The target is a putative histone-like DNA-binding protein from Flavobacterium. Its binding site is a largely helical surface, bordered by loops and a short stretch of strand, where nonpolar side chains lie among polar and charged ones.

Target sequence: MIQSKIYRVKQITLLNHFIMKYKLILKKNPQDASAPEKYYATAIADGEVDFESLSEQIAYKTTLTESDCYAVLLSLERNILKQLQQGKIVRVGRLGSFNITLKSKGRLTEAEFSVNDIEKGRVRFRPGKKLNKMTQELNYRRIM

The starting design, a 77-residue minibinder: NDDDDDDDARAMVEIAINTFELFDRIQAGEPDVPATRRYLEASLAYVARSKSPERDAYRRLIQAALRMLDEYERRNQ

Structure prediction before any mutation:
């Protein structure tokens, strides 16, 4: 009995290898202080992957060196930033696109508007179809 | 000159992304061999003229993809 439960848990873990972990957080209603609090799901990160880890994973799958993969990834980062600085929309394959939007103050007339009314740029990411499809097909597991 | 730098940055982004995608297609056994070879050879020629400090890493990446394509063709003759 105990042994079969252990095997069942191991099977469930293996079958759910690609799973989004979550926990519940109790939140107040900001629009109605008298309303009861409600539980909401919050994702739990399963670690972080950086360019060094990505380079290892790519090199492992191919005959490439980690250093060449890393150099190309750094080149991508530099050139994407350069293109965004120039106001370009940058498409990253099937993952999506980046662009810059502006936050500015409003003025009643064009003559009153100056560059100082532009408060900041903001980075916007628009997920592509492949990424959106992936988020619609997630499997979830509660932690705790 | 600034226009040339902007075009180079755009091309290098496209080459990197497309070459990584072609790696995946070759490994999955799904390459369009003539189109893939034409693209990789054109990319190699472009990178040879690039002033990017990473051009040698790009060259080696593209050459690795070409070697994988050659191996695929040999296995599927």
């Amino acid at each position: 009995m105990i042994q079969s439960k252990i095997y069942r848990v191991k099977q469930i873990t293996l079958l759910n290898h690609f799973i989004m972990k979550y926990k519940l957080i109790l939140k107040k209603n900001p629009q109605d202080a008298s309303a009861p609090e409600k539980y909401y799901a919050t994702a739990i990160a399963d670690g972080e992957v950086d360019f060094e880890s990505l380079s290892e994973q790519i090199a492992y799958k191919t005959t490439l060196t980690e250093s060449d993969c890393y150099a190309v990834l750094l080149s991508l980062e530099r050139n994407i930033l350069k293109q965004l600085q120039q106001g370009k929309i940058v498409r990253v394959g099937r993952l999506g696109s980046f662009n810059i939007t502006l936050k500015s103050k409003g003025r009643l007339t064009e003559a009153e508007f100056s560059v100082n009314d532009i408060e900041k740029g903001r980075v916007r990411f628009r997920p592509g179809k492949k990424l959106n499809k992936m988020t619609q097909e997630l499997n979830y597991r509660r932690i705790m | 000159n600034d226009d040339d730098d902007d075009d180079d940055a755009r091309a290098m982004v496209e080459i990197a992304i497309n070459t990584f995608e072609l790696f995946d297609r070759i490994q999955a056994g799904e390459p369009d061999v003539p189109a893939t070879r034409r693209y990789l050879e054109a990319s190699l020629a472009y990178v040879a003229r690039s002033k990017s400090p990473e051009r040698d890493a790009y060259r080696r990446l593209i050459q690795a993809a070409l070697r994988m394509l050659d191996e695929y063709e040999r296995r599927n003759q």

Binder helix 1 runs along the target from Gln83 and Asn79, past Leu76 and Val72, to the loop holding Thr62 and Leu64. Binder helix 3 and the loop before it meet target Arg78, Ser75, Val72, Asp68 and Leu64. None of these binders has been made or assayed, so all structures and binding effects are computational predictions. Each variant derives from the best design so far, the incumbent, and is compared with it.

With L61I, in binder helix 3, predicted affinity rises. Leu61 rests against target Leu64 and Val72, and isoleucine keeps both while also reaching Asp68 and Cys69, although binder Ala64 loosens from target Leu64. The two side chains are isomers, so the gain probably comes from shape. This variant becomes the incumbent.

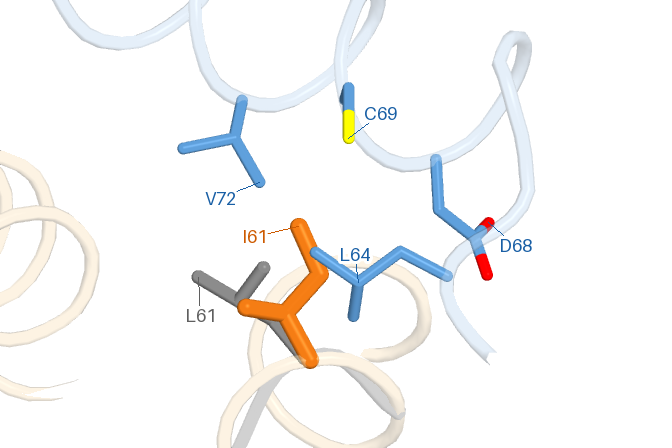
L61I with target Leu64, Asp68, Cys69 and Val72, showing the old side chain in gray, the new one in orange and target residues in blue. These views use one predicted model apiece and draw its polar contacts as dashes; only those that persist from model to model count as bonds in the text.

A9S, in helix 1, leaves computed binding about level. Alanine lies against target Asn79, Lys82 and Gln83, whereas serine hydrogen-bonds to Gln83 and to the backbone and side chain of Asn79. These bonds may only repay the cost of removing water from the hydroxyl. The incumbent stands.

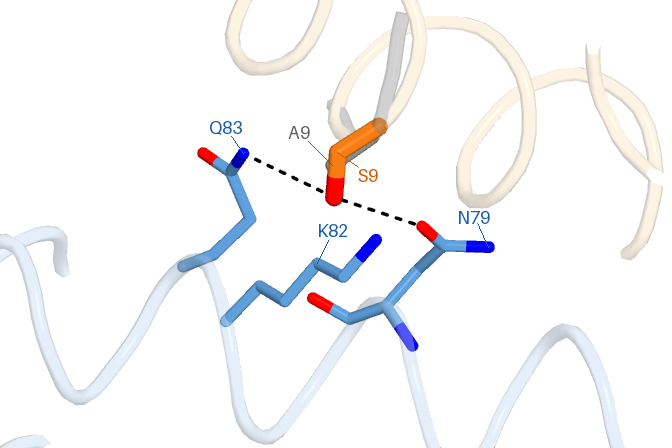
A9S beside target Asn79, Lys82 and Gln83.

When D6I, F20L, F23V and I61R are combined, predicted affinity falls sharply. In the incumbent, Asp6 meets target Gln83 and Gln86, Phe20 covers target Ile58 and Val72, and Phe23 sits on target Thr62 and Leu64. The variant cannot be placed reliably and is discarded. Shrinking both aromatics and putting a charge in the largely nonpolar setting of binder Ile61 are plausible causes, but their effects cannot be separated.

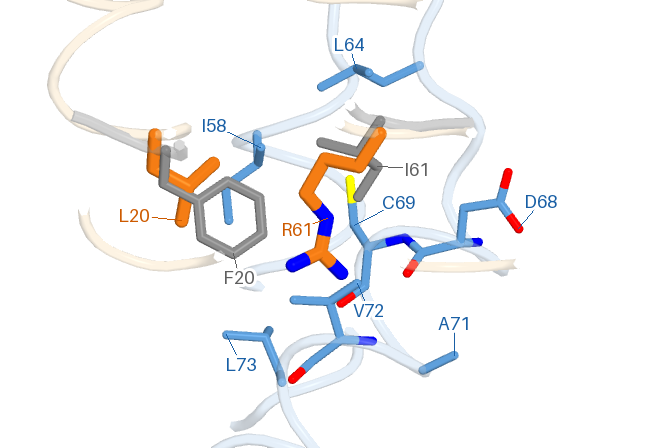
I61R and F20L overlaid on the incumbent's pose, with target residues including Ile58, Leu64, Asp68 and Val72.

Computed binding goes down with A9E, F23I, Q27E and Y58F together. Binder Glu9 gains a salt bridge to target Lys82, but Ile23 only grazes the target loop that phenylalanine covered, and Phe58 lacks the tyrosine's hydrogen bond to target Ser75. Binder position 27 stays marginal. The losses may outweigh the new ion pair, though no single substitution can be blamed, and none is kept.

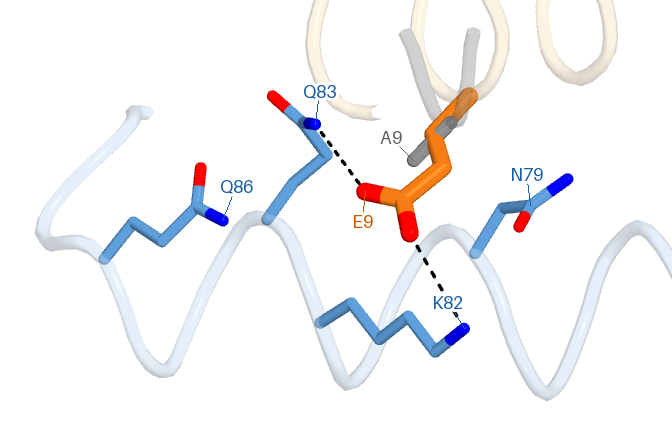
A9E with target Asn79, Lys82, Gln83 and Gln86.

Predicted affinity holds steady with I17V in helix 1. Both side chains contact target Leu76 and Val92, which suggests that the extra carbon of isoleucine adds little. The incumbent retains Ile17.

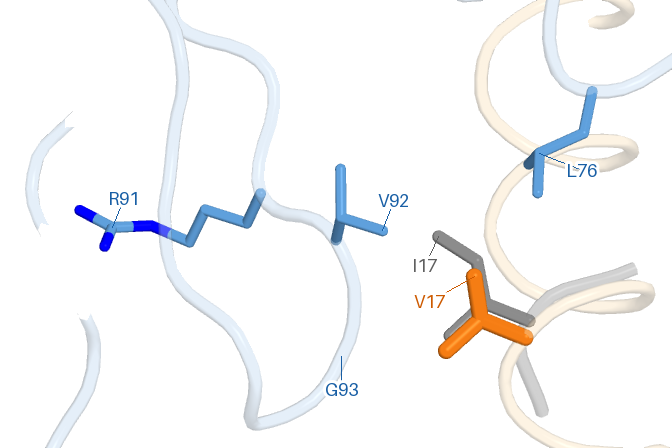
I17V near target Leu76, Arg91, Val92 and Gly93.

A64Q, in helix 3, makes no appreciable difference to computed binding. Alanine hardly reaches the target loop, while glutamine lies against target Leu64 and hydrogen-bonds to Thr63 and the Thr62 backbone. Ordering and desolvating a flexible side chain may cancel the benefit, and the substitution is not adopted.

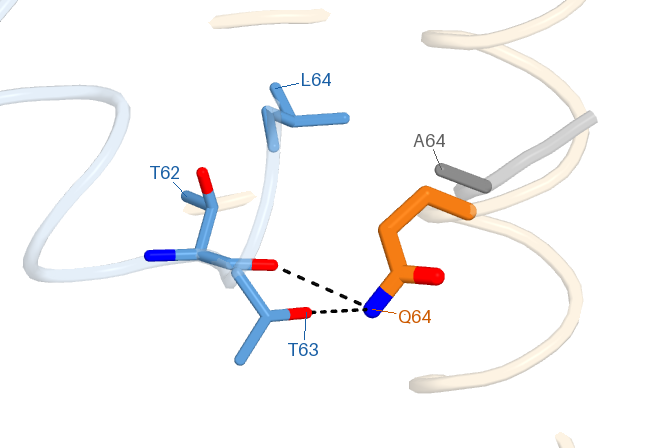
A64Q alongside target Thr62, Thr63 and Leu64.

With R25F, in helix 1, predicted affinity falls. Binder Arg25 lies close to target Arg94, and phenylalanine removes this apparent repulsion while making only glancing contact itself. The contacts do not explain the decline. Arg25 stays.

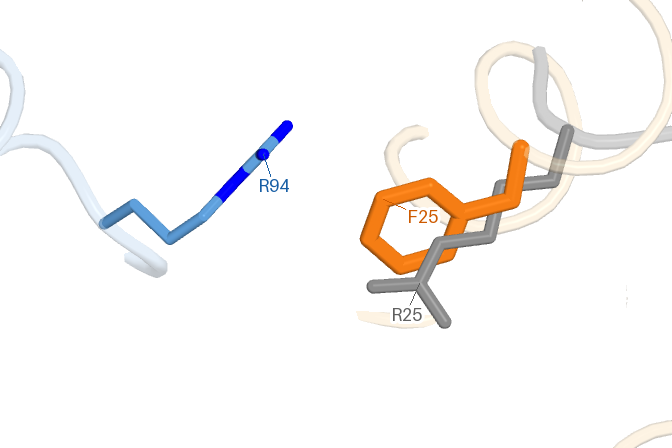
R25F and target Arg94.

S52K, in the loop before helix 3, sends computed binding down. Serine skims target Ser75 and Arg78, whereas lysine finds no lasting partner. Nearby, binder Glu54 loses its contact with target Ala71 and gains a hydrogen bond to Ser75. An altered loop shape, or added positive charge near target Arg78, could be responsible. The variant is set aside.

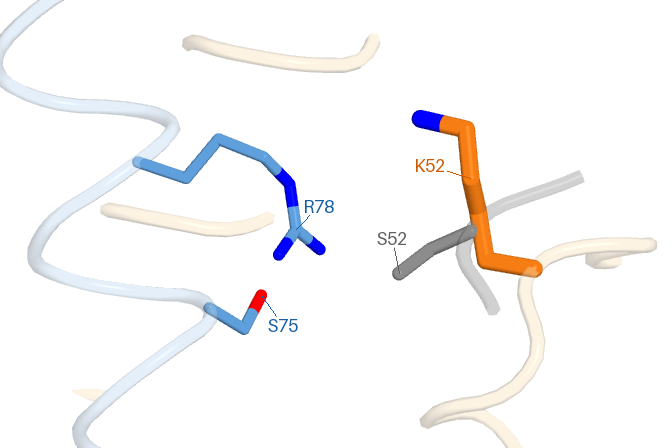
S52K with target Ser75 and Arg78.

For V13A, in helix 1, predicted affinity falls steeply. Valine fits against target Leu76, Asn79 and Ile80, and with alanine no dependable binding arrangement emerges. A lone methyl group is probably too small to cover this mostly hydrophobic patch, and the incumbent is unchanged.

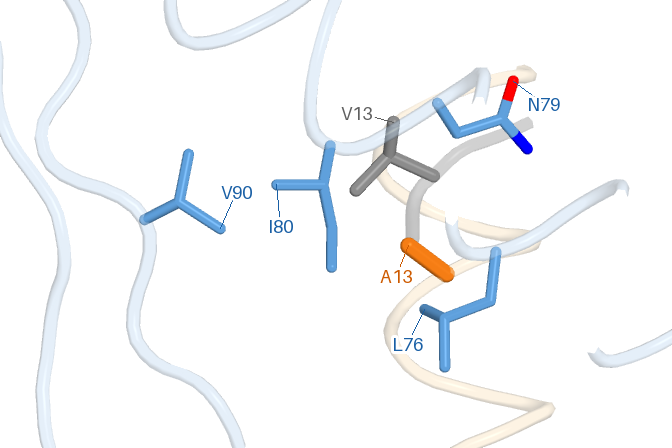
V13A with target Leu76, Asn79, Ile80 and Val90.

With E54R, in the loop before helix 3, computed binding goes far down. Glutamate forms a salt bridge with target Arg78 and rests on Ala71 and Ser75, while the variant has no well-defined position on the target. The charge reversal likely turns attraction into repulsion. The binder keeps Glu54.

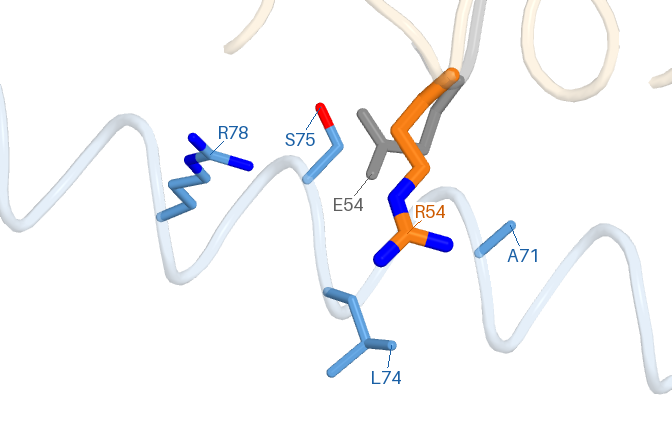
E54R with target Ala71, Leu74, Ser75 and Arg78.

With A65V, in helix 3, computed binding goes up. Alanine has no consistent target contact, and valine merely brushes target Leu64. So light a touch hardly explains the gain, which might instead reflect firmer packing within the binder. The new incumbent carries L61I and A65V.

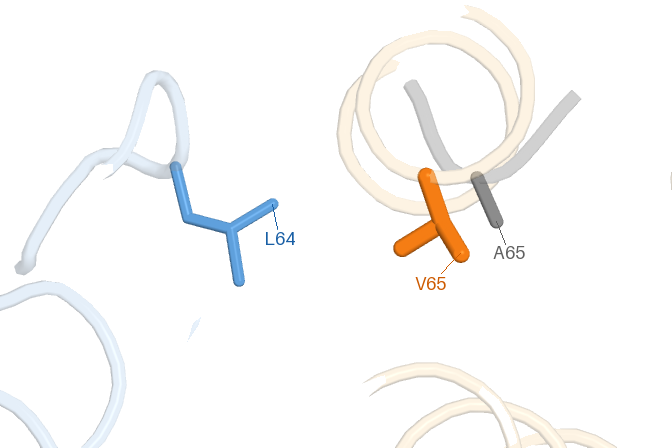
A65V beside target Leu64.

When A9S, V13I, F23M and A64S are combined, predicted affinity rises. Binder Ser9 hydrogen-bonds to target Asn79 and Gln83, and Ile13 brings more bulk to the valine's partners, target Leu76, Asn79 and Ile80. Binder Phe23 contacts target Arg8, Ile58, Thr62 and Leu64 in the incumbent, but methionine keeps only Leu64. Binder Ser64 is as peripheral as alanine.

Elsewhere, binder Met68 settles onto target Thr62 and Leu64, while binder Asp6 stops packing against target Gln86 and binder Glu21 loses a salt bridge to target Arg94. Fuller coverage by Ile13 is a possible explanation, and A9S alone is neutral in an earlier background, but the gain belongs to the set. All four substitutions enter the incumbent.

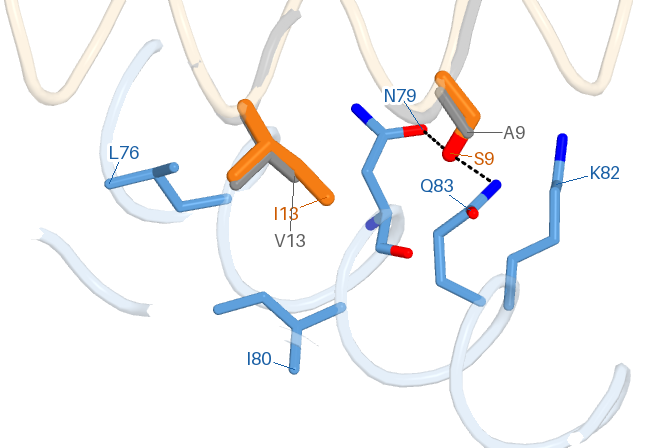
V13I and A9S with target Leu76, Asn79, Ile80, Lys82 and Gln83.

R75A, near the end of binder helix 3, leaves predicted affinity essentially unchanged. Neither side chain engages the target persistently, which fits the neutral result. The incumbent stands.

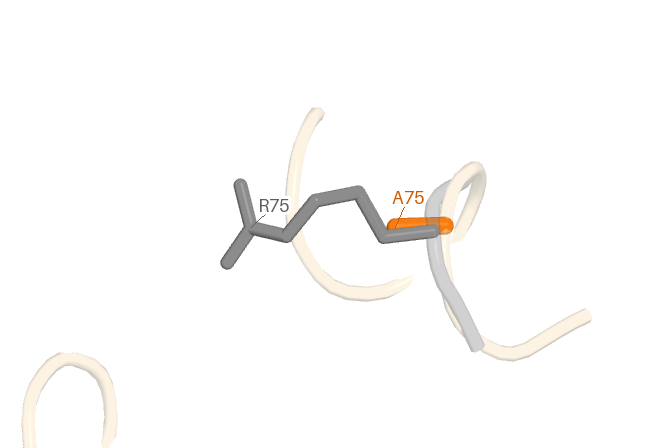
R75A, with no target residue near enough to be drawn.

Computed binding stays about the same with D6N in helix 1. Aspartate and asparagine each hydrogen-bond to target Gln86 and, through the binder backbone, to target Gln83. The negative charge therefore seems dispensable, though the substitution is not carried forward.

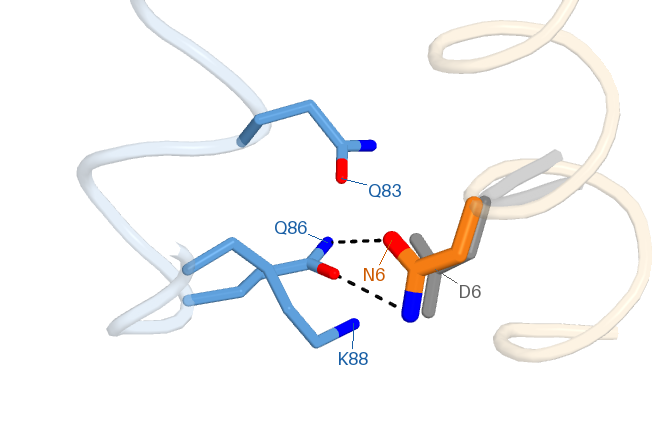
D6N near target Gln83, Gln86 and Lys88.

With Y58M, in helix 3, predicted affinity falls a long way. Tyrosine lies across target Val72 and Ser75 and hydrogen-bonds to the latter. Methionine keeps only Val72, and binder Ser9 also loses its bond to target Gln83. A flexible chain apparently cannot replace the ring and its hydroxyl, so Tyr58 remains.

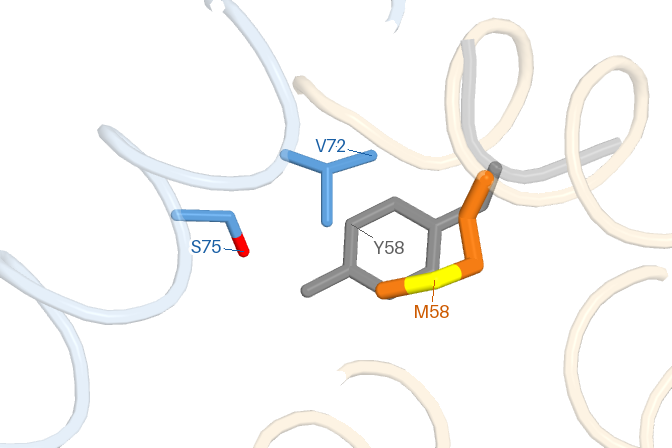
Y58M with target Val72 and Ser75.

Y58P, at the same position, drives computed binding sharply down. Proline likewise touches only target Val72, and the bond from binder Ser9 to target Gln83 again disappears. Binder Glu54 gains a hydrogen bond to target Ser75 but no longer packs against it or Ala71. Besides removing the ring, proline may distort the helix. The incumbent is retained.

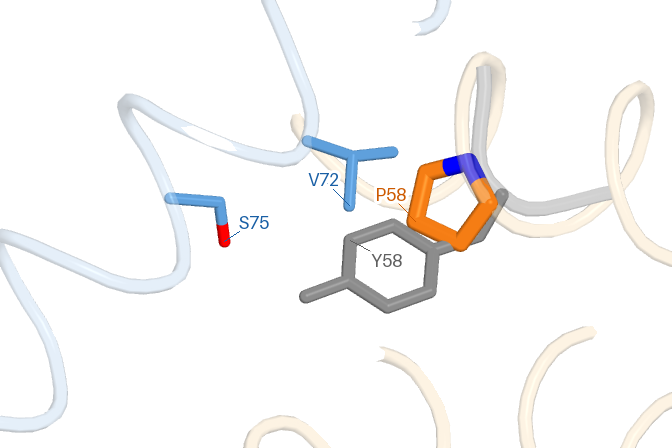
Y58P beside target Val72 and Ser75.

The best design overall carries A9S, V13I, F23M, L61I, A64S and A65V. Its predicted affinity is far above that of the start, and its interface is modelled with confidence.

Final sequence: NDDDDDDDSRAMIEIAINTFELMDRIQAGEPDVPATRRYLEASLAYVARSKSPERDAYRRIIQSVLRMLDEYERRNQ

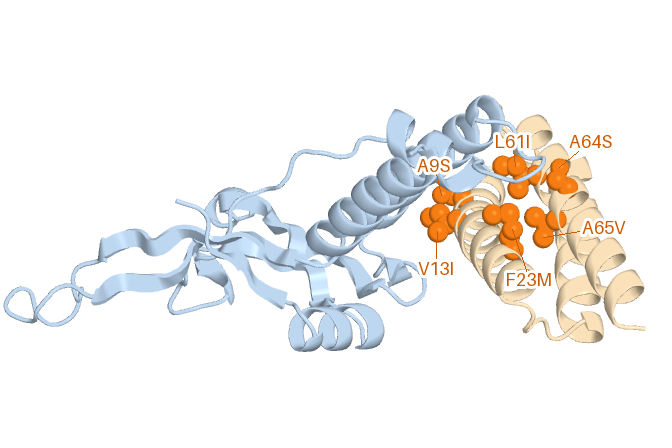
The final complex, with the target in pale blue, the binder in pale orange and side chains that differ from the start as orange spheres.

The predictions favor a binder that covers this target's nonpolar surface with closely fitting side chains. Binder position 13 suits valine or isoleucine against target Leu76 and Ile80, and position 61 prefers isoleucine to leucine against target Leu64 and Val72. Valine is favored over alanine at binder position 65, while position 17 accepts isoleucine or valine. Binder Phe20, Met23 and Met68 complete the nonpolar face, although their individual contributions are not isolated.

Among polar features, the predictions favor tyrosine at binder position 58, reaching target Ser75, and glutamate at position 54, opposite target Arg78. Binder Arg60 pairs with target Asp68 but is never varied. Extra hydrogen bonds at binder positions 9 and 64 bring no clear computed gain alone, and the charges at positions 6 and 75 appear optional. The changes to avoid in the binder, by these predictions, are shrinking position 13 to alanine, replacing Tyr58 with methionine or proline, placing positive side chains at loop positions 52 and 54, and exchanging Arg25 for phenylalanine.